Biochemist: How does a nanobody grip a largely helical surface where exposed leucines and a tryptophan, which favor burial, sit among acids and amides that need water or hydrogen bonds? That is the problem posed by this site on the bacterial FAD assembly factor SdhE.

The target sequence is: MNDLETDARRTLWRSRRGLLELDLLLPPFTRARYQLLDAAERAAYRALLEREDTEIWSWLQHRTTPDAPELLSIVEAILRFNTCAAQHAELN

The starting nanobody is: QVQLVESGGGLVQAGGSLRLSCAASGLTSPLVFYGWFRQAPGKEREFVAAINNGGYTLYADSVKGRFTISRDNSKNTQYLQMNSLKPEDTAVYYCAAIEVSPDPTAGSRWYWGQGTQVTVSS

Modelled complex:
């Protein structure tokens, strides 16, 4: 198993928070996008996951802004992913 | 004004099935989650199932494999298919929704339906 696969599996586990709102946003993003991120983006996402659930949720709601530009970039990527998934899931 | 209207509850024998529906109106965010919660007499309201915009689902352990949540975005409606019902599933079932708002002054909030009774007899 390569280091990226090990890192991705651990990161997916870490993205499961026990706060329902985060559990609906973070694991699907991690599963679909994490291994496609570059190394700096992966590091930023891992740093995001070290923050407390209420802080992460406040960023995703746009109630507060992350204190670093790389964290903001990842927050916007999470929101774009989940919004785009809704567009593709709409209509049958 | 957001409204959630549940239907499909009723009385059913153990082992049976029911399908709950929840029609939503007044939601304006492109990012909306739907869910079901239930409350049995004398117990706290508990999570049952949820579905996000892209169709990703979560289930309480007690219903995995028996219940299926789905949504039809063209009708702003979500469904809970409940199979292999047990007396322990007897509860008032509440439809819920959360809008994830891009407006920092609005924030997100949970909206709740009035509930529909599900009774499973042995």
């Amino acid at each position: 198993m390569n280091d990226l696969e090990t890192d991705a599996r651990r990161t997916l586990w870490r993205s499961r928070r026990g706060l329902l709102e985060l559990d609906l946003l973070l694991p699907p993003f991690t599963r679909a996008r994490y291994q496609l991120l570059d190394a700096a983006e992966r590091a930023a996402y891992r740093a995001l996951l070290e923050r407390e659930d209420t802080e992460i949720w406040s960023w995703l709601q746009h109630r507060t802004t992350p204190d670093a530009p790389e964290l903001l970039s990842i927050v916007e990527a999470i929101l774009r992913f989940n919004t785009c998934a809704a567009q593709h899931a709409e209509l049958n | 004004q957001v409204q959630l209207v549940e239907s499909g509850g009723g009385l059913v024998q153990a082992g049976g099935s029911l399908r709950l529906s929840c029609a939503a109106s007044g939601l304006t965010s492109p990012l909306v989650f739907y869910g079901w919660f239930r409350q049995a007499p004398g117990k706290e309201r508990e999570f049952v199932a949820a579905i996000n915009n892209g169709g990703y689902t979560l289930y309480a352990d007690s219903v995995k494999g028996r219940f299926t949540i789905s949504r039809d975005n063209s009708k702003n409606t979500q469904y809970l298919q409940m199979n292999s019902l047990k007396p322990e599933d007897t509860a008032v079932y509440y439809c819920a929704a959360i809008e994830v708002s891009p407006d920092p002054t609005a924030g997100s909030r949970w909206y709740w339906g009035q509930g529909t009774q599900v009774t499973v007899s042995s």

Structural biologist: Every structure and binding effect we discuss comes from a model, and none is an experimental finding. Numbering runs sequentially along each chain, with no antibody scheme. The nanobody's CDR1 and CDR2 lie over target Leu24 and the helix bearing Asn82, while CDR3 reaches target Glu21, Trp57 and Gln61.

Biochemist: Each swap is in the binder and is judged against the running best. Take F33D, in CDR1, where Phe33 rests on target Leu24 and Leu25. What happens to the bound state?

Structural biologist: It is predicted to be greatly destabilised, and no reliable pose emerges. A carboxylate against two leucines would probably shed water without finding a partner.

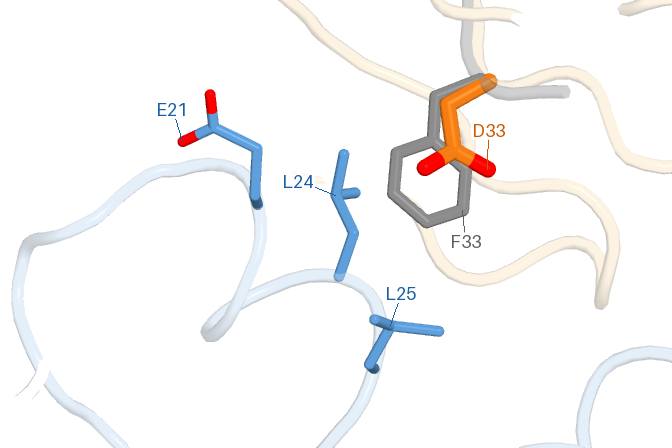
F33D laid onto the earlier pose beside target Glu21, Leu24 and Leu25, with the old side chain gray, the new one orange and target residues blue. Throughout, dashed lines are the polar contacts of just the one model drawn; a bond that most other predictions lack is treated as absent in the text.

Biochemist: A50M lengthens a CDR2 residue that touches target Leu24. Gain, loss or neutral?

Structural biologist: A large predicted loss. Met50 reaches target Leu20 as well, but binder Trp110 loses Leu20 and its hydrogen bond to target Glu21. The extra bulk seems to displace a useful neighbour.

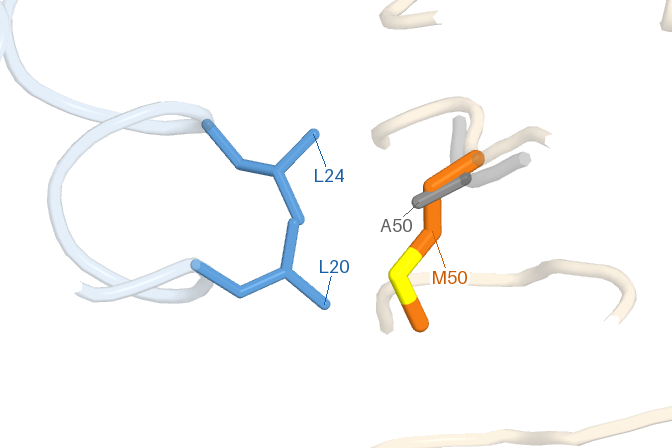
A50M with target Leu20 and Leu24.

Biochemist: P30A and G54Y come together. Pro30 in CDR1 grazes target Thr83, and Gly54 in CDR2 skims target Ala85, Ala86 and Ala89. The effect on binding?

Structural biologist: Negative, and strongly so in the model. Ala30 meets target Gln87, while Tyr54 lies against Pro28, Ala85 and Ala86 and hydrogen-bonds to Asn82. However, binder Asn52 loses its packing and backbone hydrogen bond with target Leu24. The new contacts may cost a better one, though neither swap can be singled out.

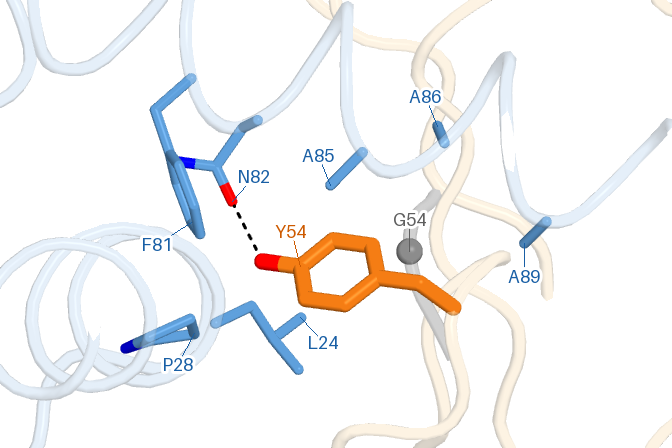
G54Y with target Pro28, Asn82, Ala85 and Ala86.

Biochemist: S101T adds a methyl group in CDR3, where Ser101 only brushes target Gln61. How does the bound state respond?

Structural biologist: It is predicted to be stabilised. Thr101 packs against target Gln61 and Leu79, so the methyl plausibly fills spare room while the hydroxyl is retained. This variant becomes the running best, and Thr101 carries forward.

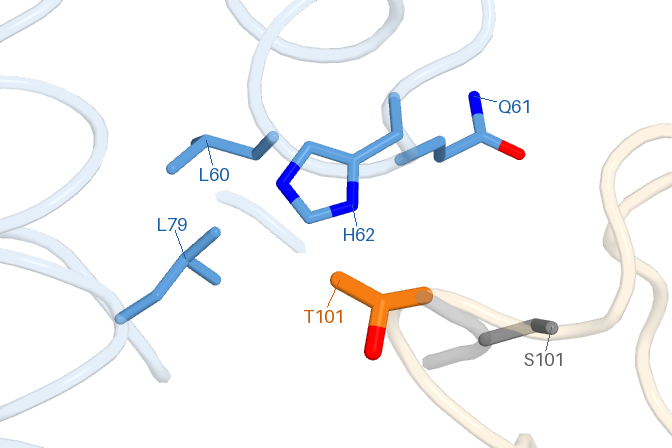
S101T with target Gln61 and Leu79.

Biochemist: Now N52F with S108D. Asn52 in CDR2 packs on target Leu24 and hydrogen-bonds to its backbone and to Asn82. Ser108 in CDR3 touches and hydrogen-bonds to target Gln61. How would you label the pair?

Structural biologist: As a heavy predicted loss, with no trustworthy pose. Phenylalanine cannot make the amide's hydrogen bonds, and aspartate replaces a hydroxyl donor with a charge. Either could be responsible.

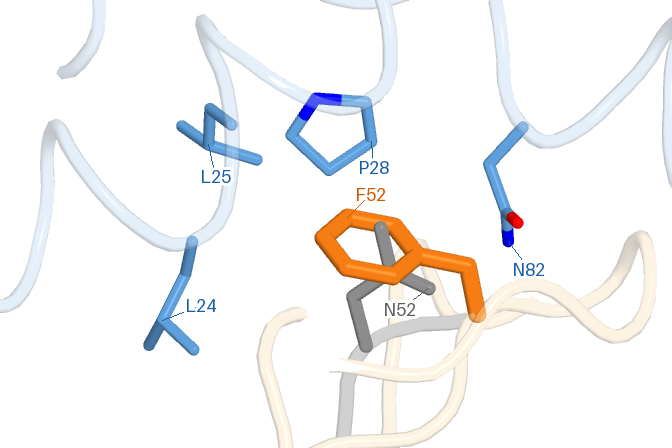
N52F with target Leu24, Pro28 and Asn82.

Biochemist: What is the effect of L31S with Y56F? Leu31 in CDR1 leans on target Asn82, and Tyr56 in CDR2 covers target Leu24 and Pro28.

Structural biologist: Sharply negative, by prediction, and the pose moves. Ser31 has no lasting contact, Phe56 keeps only Pro28, and binder Asn52 slips off target Leu24. Losing the leucine's bulk or the tyrosine's hydroxyl may unseat these loops.

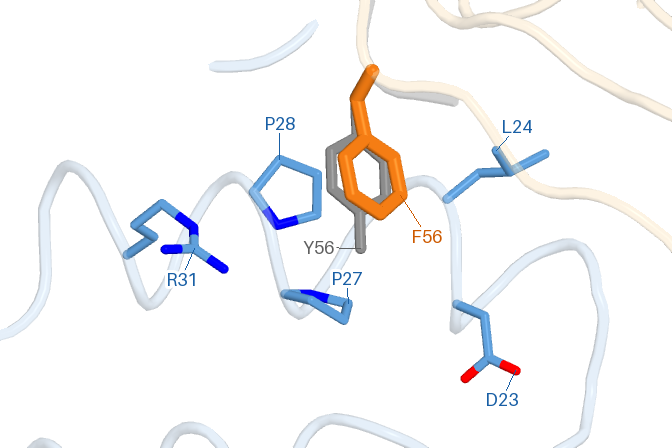
Y56F with target Leu24 and Pro28.

Biochemist: I51L exchanges isomers at a CDR2 position that hardly touches target Leu24. What does that do to the bound state?

Structural biologist: The model has it much destabilised. Leu51 is just as peripheral, and binder Trp110 even gains packing on target Glu21, so the contacts don't explain this result.

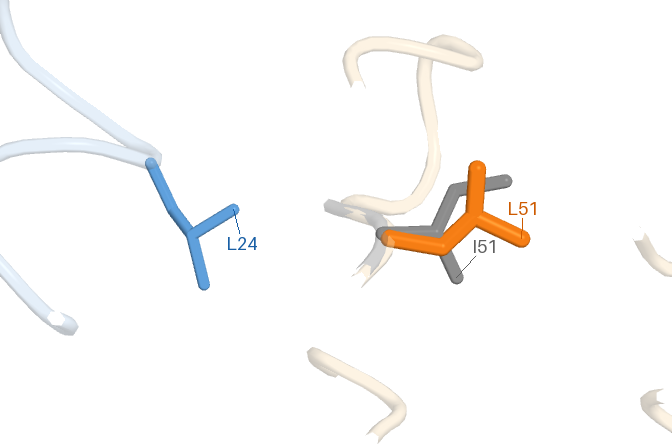
I51L with target Leu24.

Biochemist: Consider N53R with S108V. Asn53 in CDR2 sits against target Ala86, and Ser108 has its hydrogen bond to target Gln61. Gain, loss or neutral?

Structural biologist: A major predicted loss, without a dependable pose. Arginine may be too long for a spot against the helix, and valine lacks a hydroxyl, but the pair cannot separate those explanations.

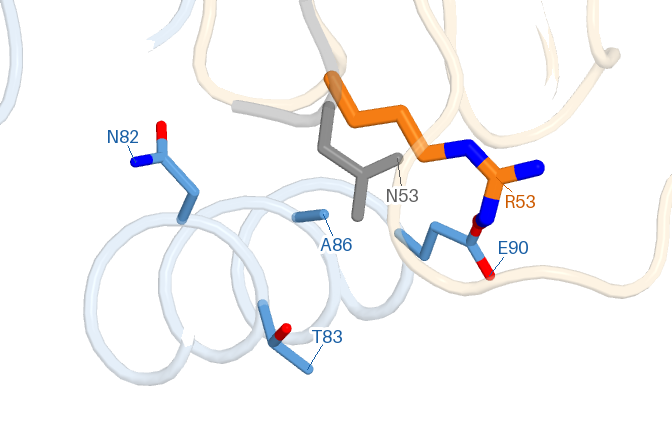
N53R with target Asn82, Ala86 and Glu90.

Biochemist: And S108V alone, replacing that same partner of target Gln61? In a word?

Structural biologist: Negative, by a wide computed margin. Val108 packs on target Trp57 and Gln61 without the hydrogen bond. Binder Ile98 loses Trp57, and Trp110 loses target Leu20 and its bond to Glu21. A small hydroxyl probably helps position CDR3. Since valine is damaging alone, the previous pair says little about Arg53.

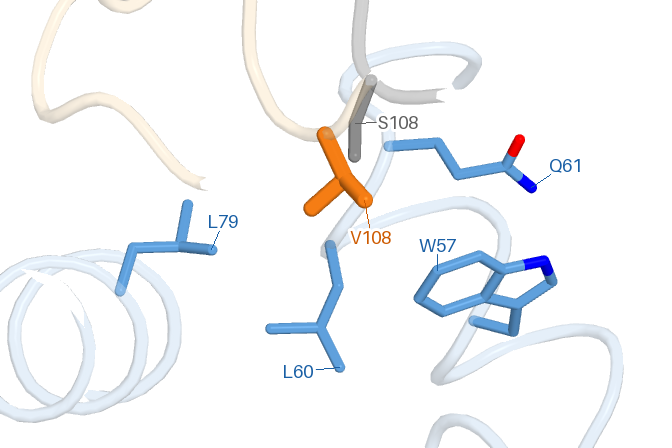
S108V with target Trp57 and Gln61, the old binder laid onto the new pose.

Biochemist: P102D changes a CDR3 proline that lightly touches target Gln61. How does the bound state fare?

Structural biologist: It is markedly destabilised in the prediction. Asp102 only grazes target His62, and binder Ser108 stops packing on Gln61. Proline restricts the backbone, so its contribution may be to shape the loop.

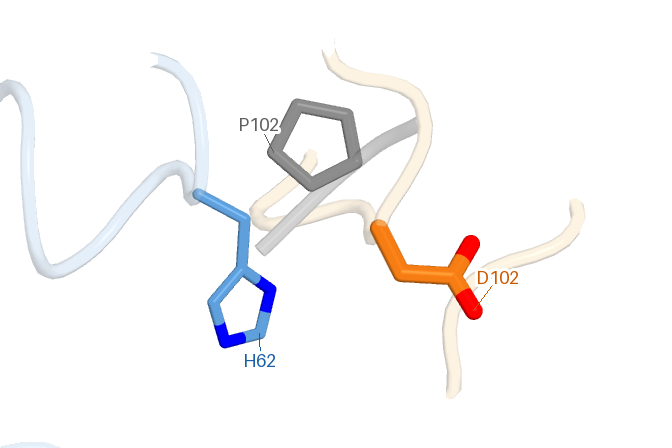
P102D with target His62, the old binder laid onto the new pose.

Biochemist: N52H offers a polar ring in place of the amide that bonds to target Asn82 and the Leu24 backbone. Which label?

Structural biologist: Loss, and the model makes it a big one. His52 still bonds to Asn82 and touches target Pro28, but it leaves Leu24, as do binder Tyr56 and Leu58. As with phenylalanine, a ring may be too bulky for this position.

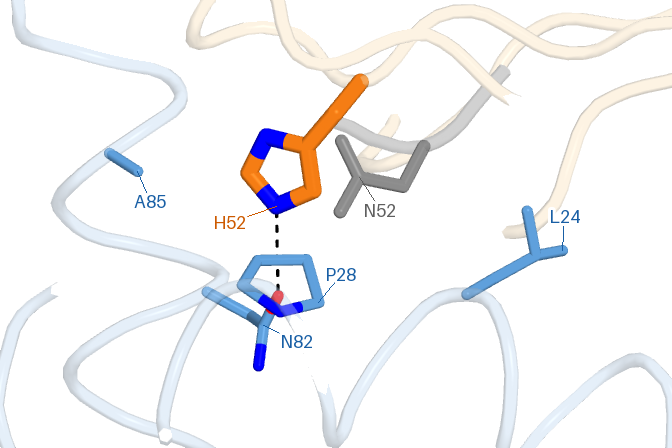
N52H with target Leu24, Pro28 and Asn82.

Biochemist: L31M and I98L both stay hydrophobic. Leu31 contacts target Asn82, and Ile98 in CDR3 contacts target Glu21 and Trp57. Their effect?

Structural biologist: Strongly negative, as computed. The pose shifts, both new side chains make only glancing contact, and binder Ala50 and Asn52 lose target Leu24. Shape seems to matter beyond hydrophobicity, although I can't say at which position.

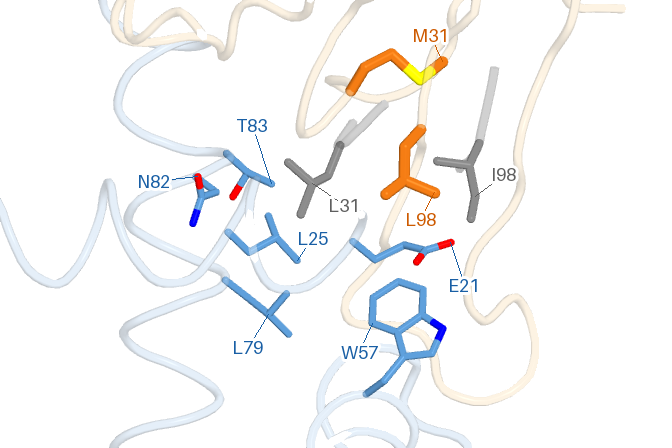
L31M and I98L with target Glu21, Trp57 and Asn82.

Biochemist: L31F puts a ring where the leucine meets target Asn82. What becomes of the bound state?

Structural biologist: The prediction is severe destabilisation, with no convincing pose. A rigid ring may not fit between target Leu25 and the Asn82 helix. Leucine seems the better shape.

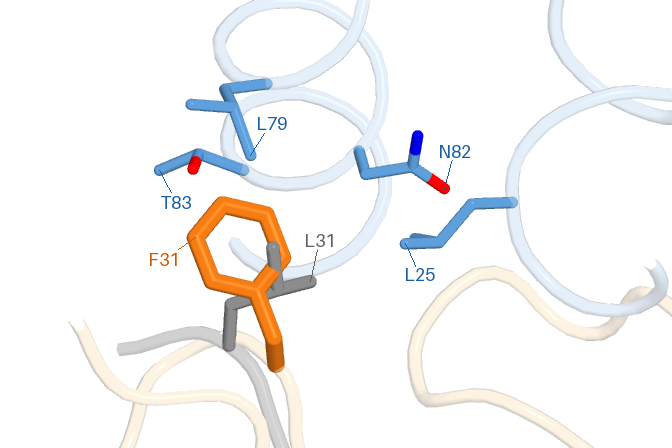
L31F with target Leu25, Leu79 and Asn82.

Biochemist: G54R adds a long, charged side chain where glycine skims the target's three alanines. Gain, loss or neutral?

Structural biologist: A large modelled loss. Arg54 packs on target Phe81 and hydrogen-bonds to its backbone, while binder Ile98 loses target Trp57. Glycine may permit a turn or a close approach that long side chains spoil, which would also fit the tyrosine variant.

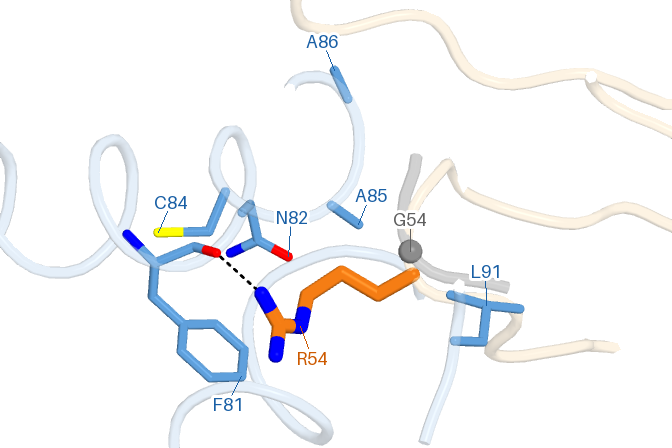
G54R with target Phe81, Ala85 and Ala86.

Biochemist: G54K changes that glycine beside the alanines, and with it comes L58H, where Leu58 in CDR2 rests on target Asp23 and Leu24. In a word?

Structural biologist: Negative, with a steep predicted drop and no credible pose. Lysine may share arginine's difficulty, and histidine is a more polar cover for Leu24. Their contributions can't be separated.

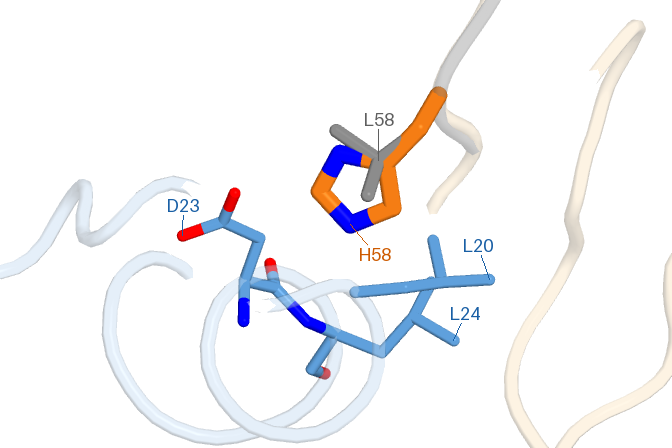
L58H laid onto the earlier pose beside target Leu20, Asp23 and Leu24.

Biochemist: Y56D puts an acid in place of the ring over target Leu24 and Pro28. What is the impact on the bound state?

Structural biologist: It is expected to be far less stable. Asp56 keeps Pro28 and forms a salt bridge with target Arg31, but loses Leu24. Binder Ile98 and Trp110 also lose contacts, including the bond to target Glu21. An exposed salt bridge apparently cannot replace what tyrosine provides.

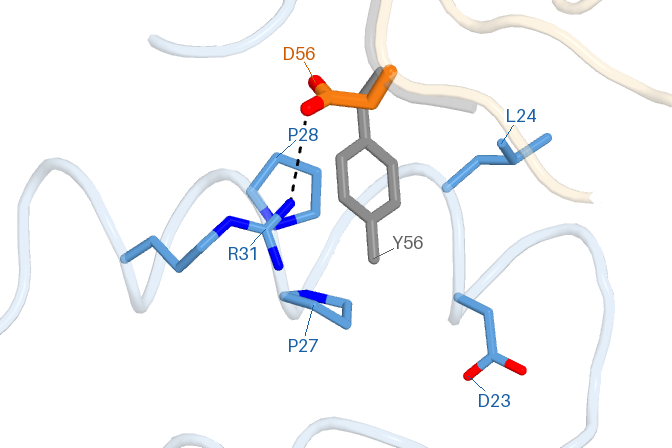
Y56D with target Leu24, Pro28 and Arg31.

Biochemist: L31S with F33S shrinks the residues lying on target Asn82 and on target Leu24 and Leu25. How would you label that?

Structural biologist: As a large predicted loss. Binder Ser31 and Asn53 hydrogen-bond to the Asn82 backbone, but Ser33 scarcely reaches Leu24, Tyr56 loses it, and Val100 leaves target Trp57. The new bonds probably fail to repay the lost hydrophobic burial.

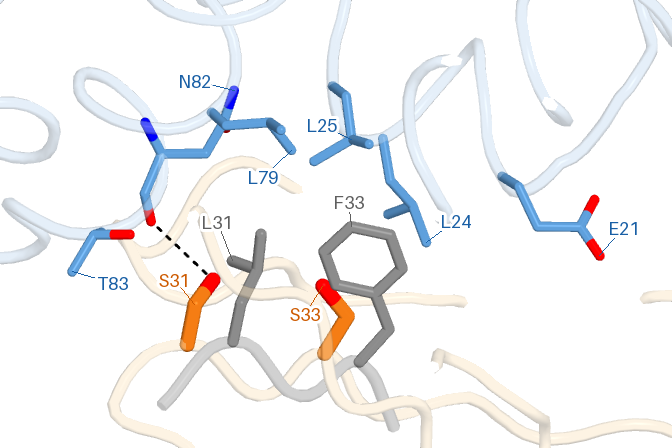
L31S and F33S with target Leu24, Leu25 and Asn82.

Biochemist: F33L comes with I51E. Phe33 covers target Leu24 and Leu25, while Ile51 only brushes Leu24. The effect on binding?

Structural biologist: Positive, according to the model, so this becomes the running best. Leu33 keeps both leucines and adds target Glu21, while Glu51 stays peripheral. Binder Leu31 and Val100 now reach target Leu25. Binder Ser108 gains a hydrogen bond to target Arg63 but stops packing on Gln61, and Asn52 stops packing on Leu24. A smaller hydrophobe may let its neighbours close around Leu25, but neither swap appears alone, so the credit belongs to the pair.

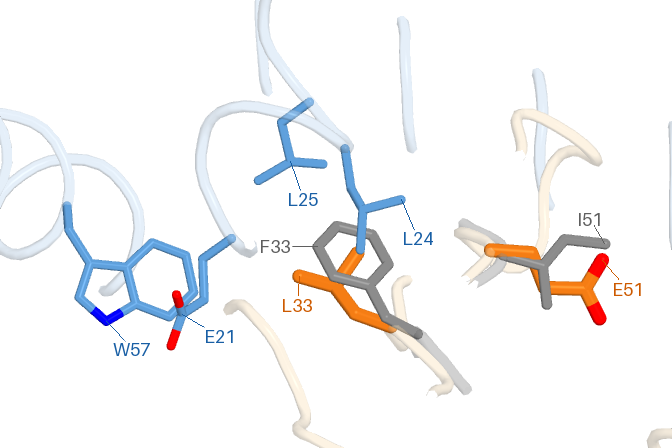
F33L and I51E with target Glu21, Leu24 and Leu25.

Biochemist: Which design is best overall?

Structural biologist: The one combining S101T, F33L and I51E. It is predicted to bind far better than the start, and its interface is modelled with confidence.

Its sequence is: QVQLVESGGGLVQAGGSLRLSCAASGLTSPLVLYGWFRQAPGKEREFVAAENNGGYTLYADSVKGRFTISRDNSKNTQYLQMNSLKPEDTAVYYCAAIEVTPDPTAGSRWYWGQGTQVTVSS

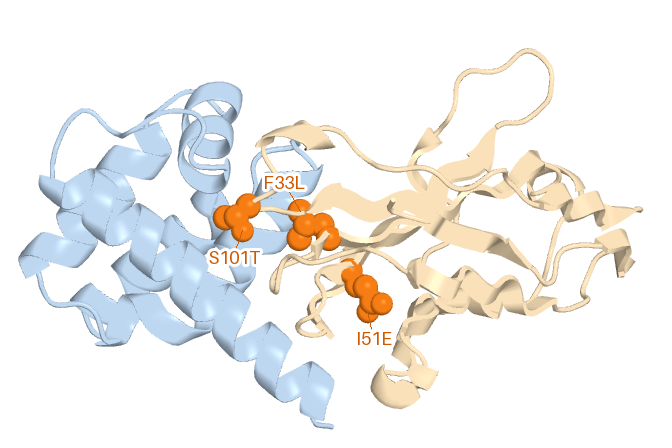
The whole final complex, with the target pale blue, the binder pale orange and side chains that differ from the start as orange spheres.

Biochemist: So what does this target want from a binder?

Structural biologist: The predictions favor closely fitted hydrophobic cover for its leucines. Binder Leu33, Ala50, Tyr56 and Leu58 surround target Leu24. Binder Leu31, Leu33 and Val100 cover target Leu25, while Phe47, Ala50 and Trp110 meet target Leu20. Binder Ile98 and Val100 rest on target Trp57.

They also favor a few well-placed polar groups on the binder: the compact amide of Asn52 for the target's Leu24 backbone, Trp110 for target Glu21, and the hydroxyl of Ser108 for target Gln61 or Arg63. Threonine suits position 101, finally lying against target His62. Gly54 and Pro102 are best kept, probably for loop shape.

They disfavor acids at binder positions 33 and 56, extra bulk at 50 and 54, and rings at 31 and 52. Even isomers are not safely interchangeable, as position 51 shows. Above all, avoid buying a new contact by loosening the hold on target Leu24, Trp57 or Glu21.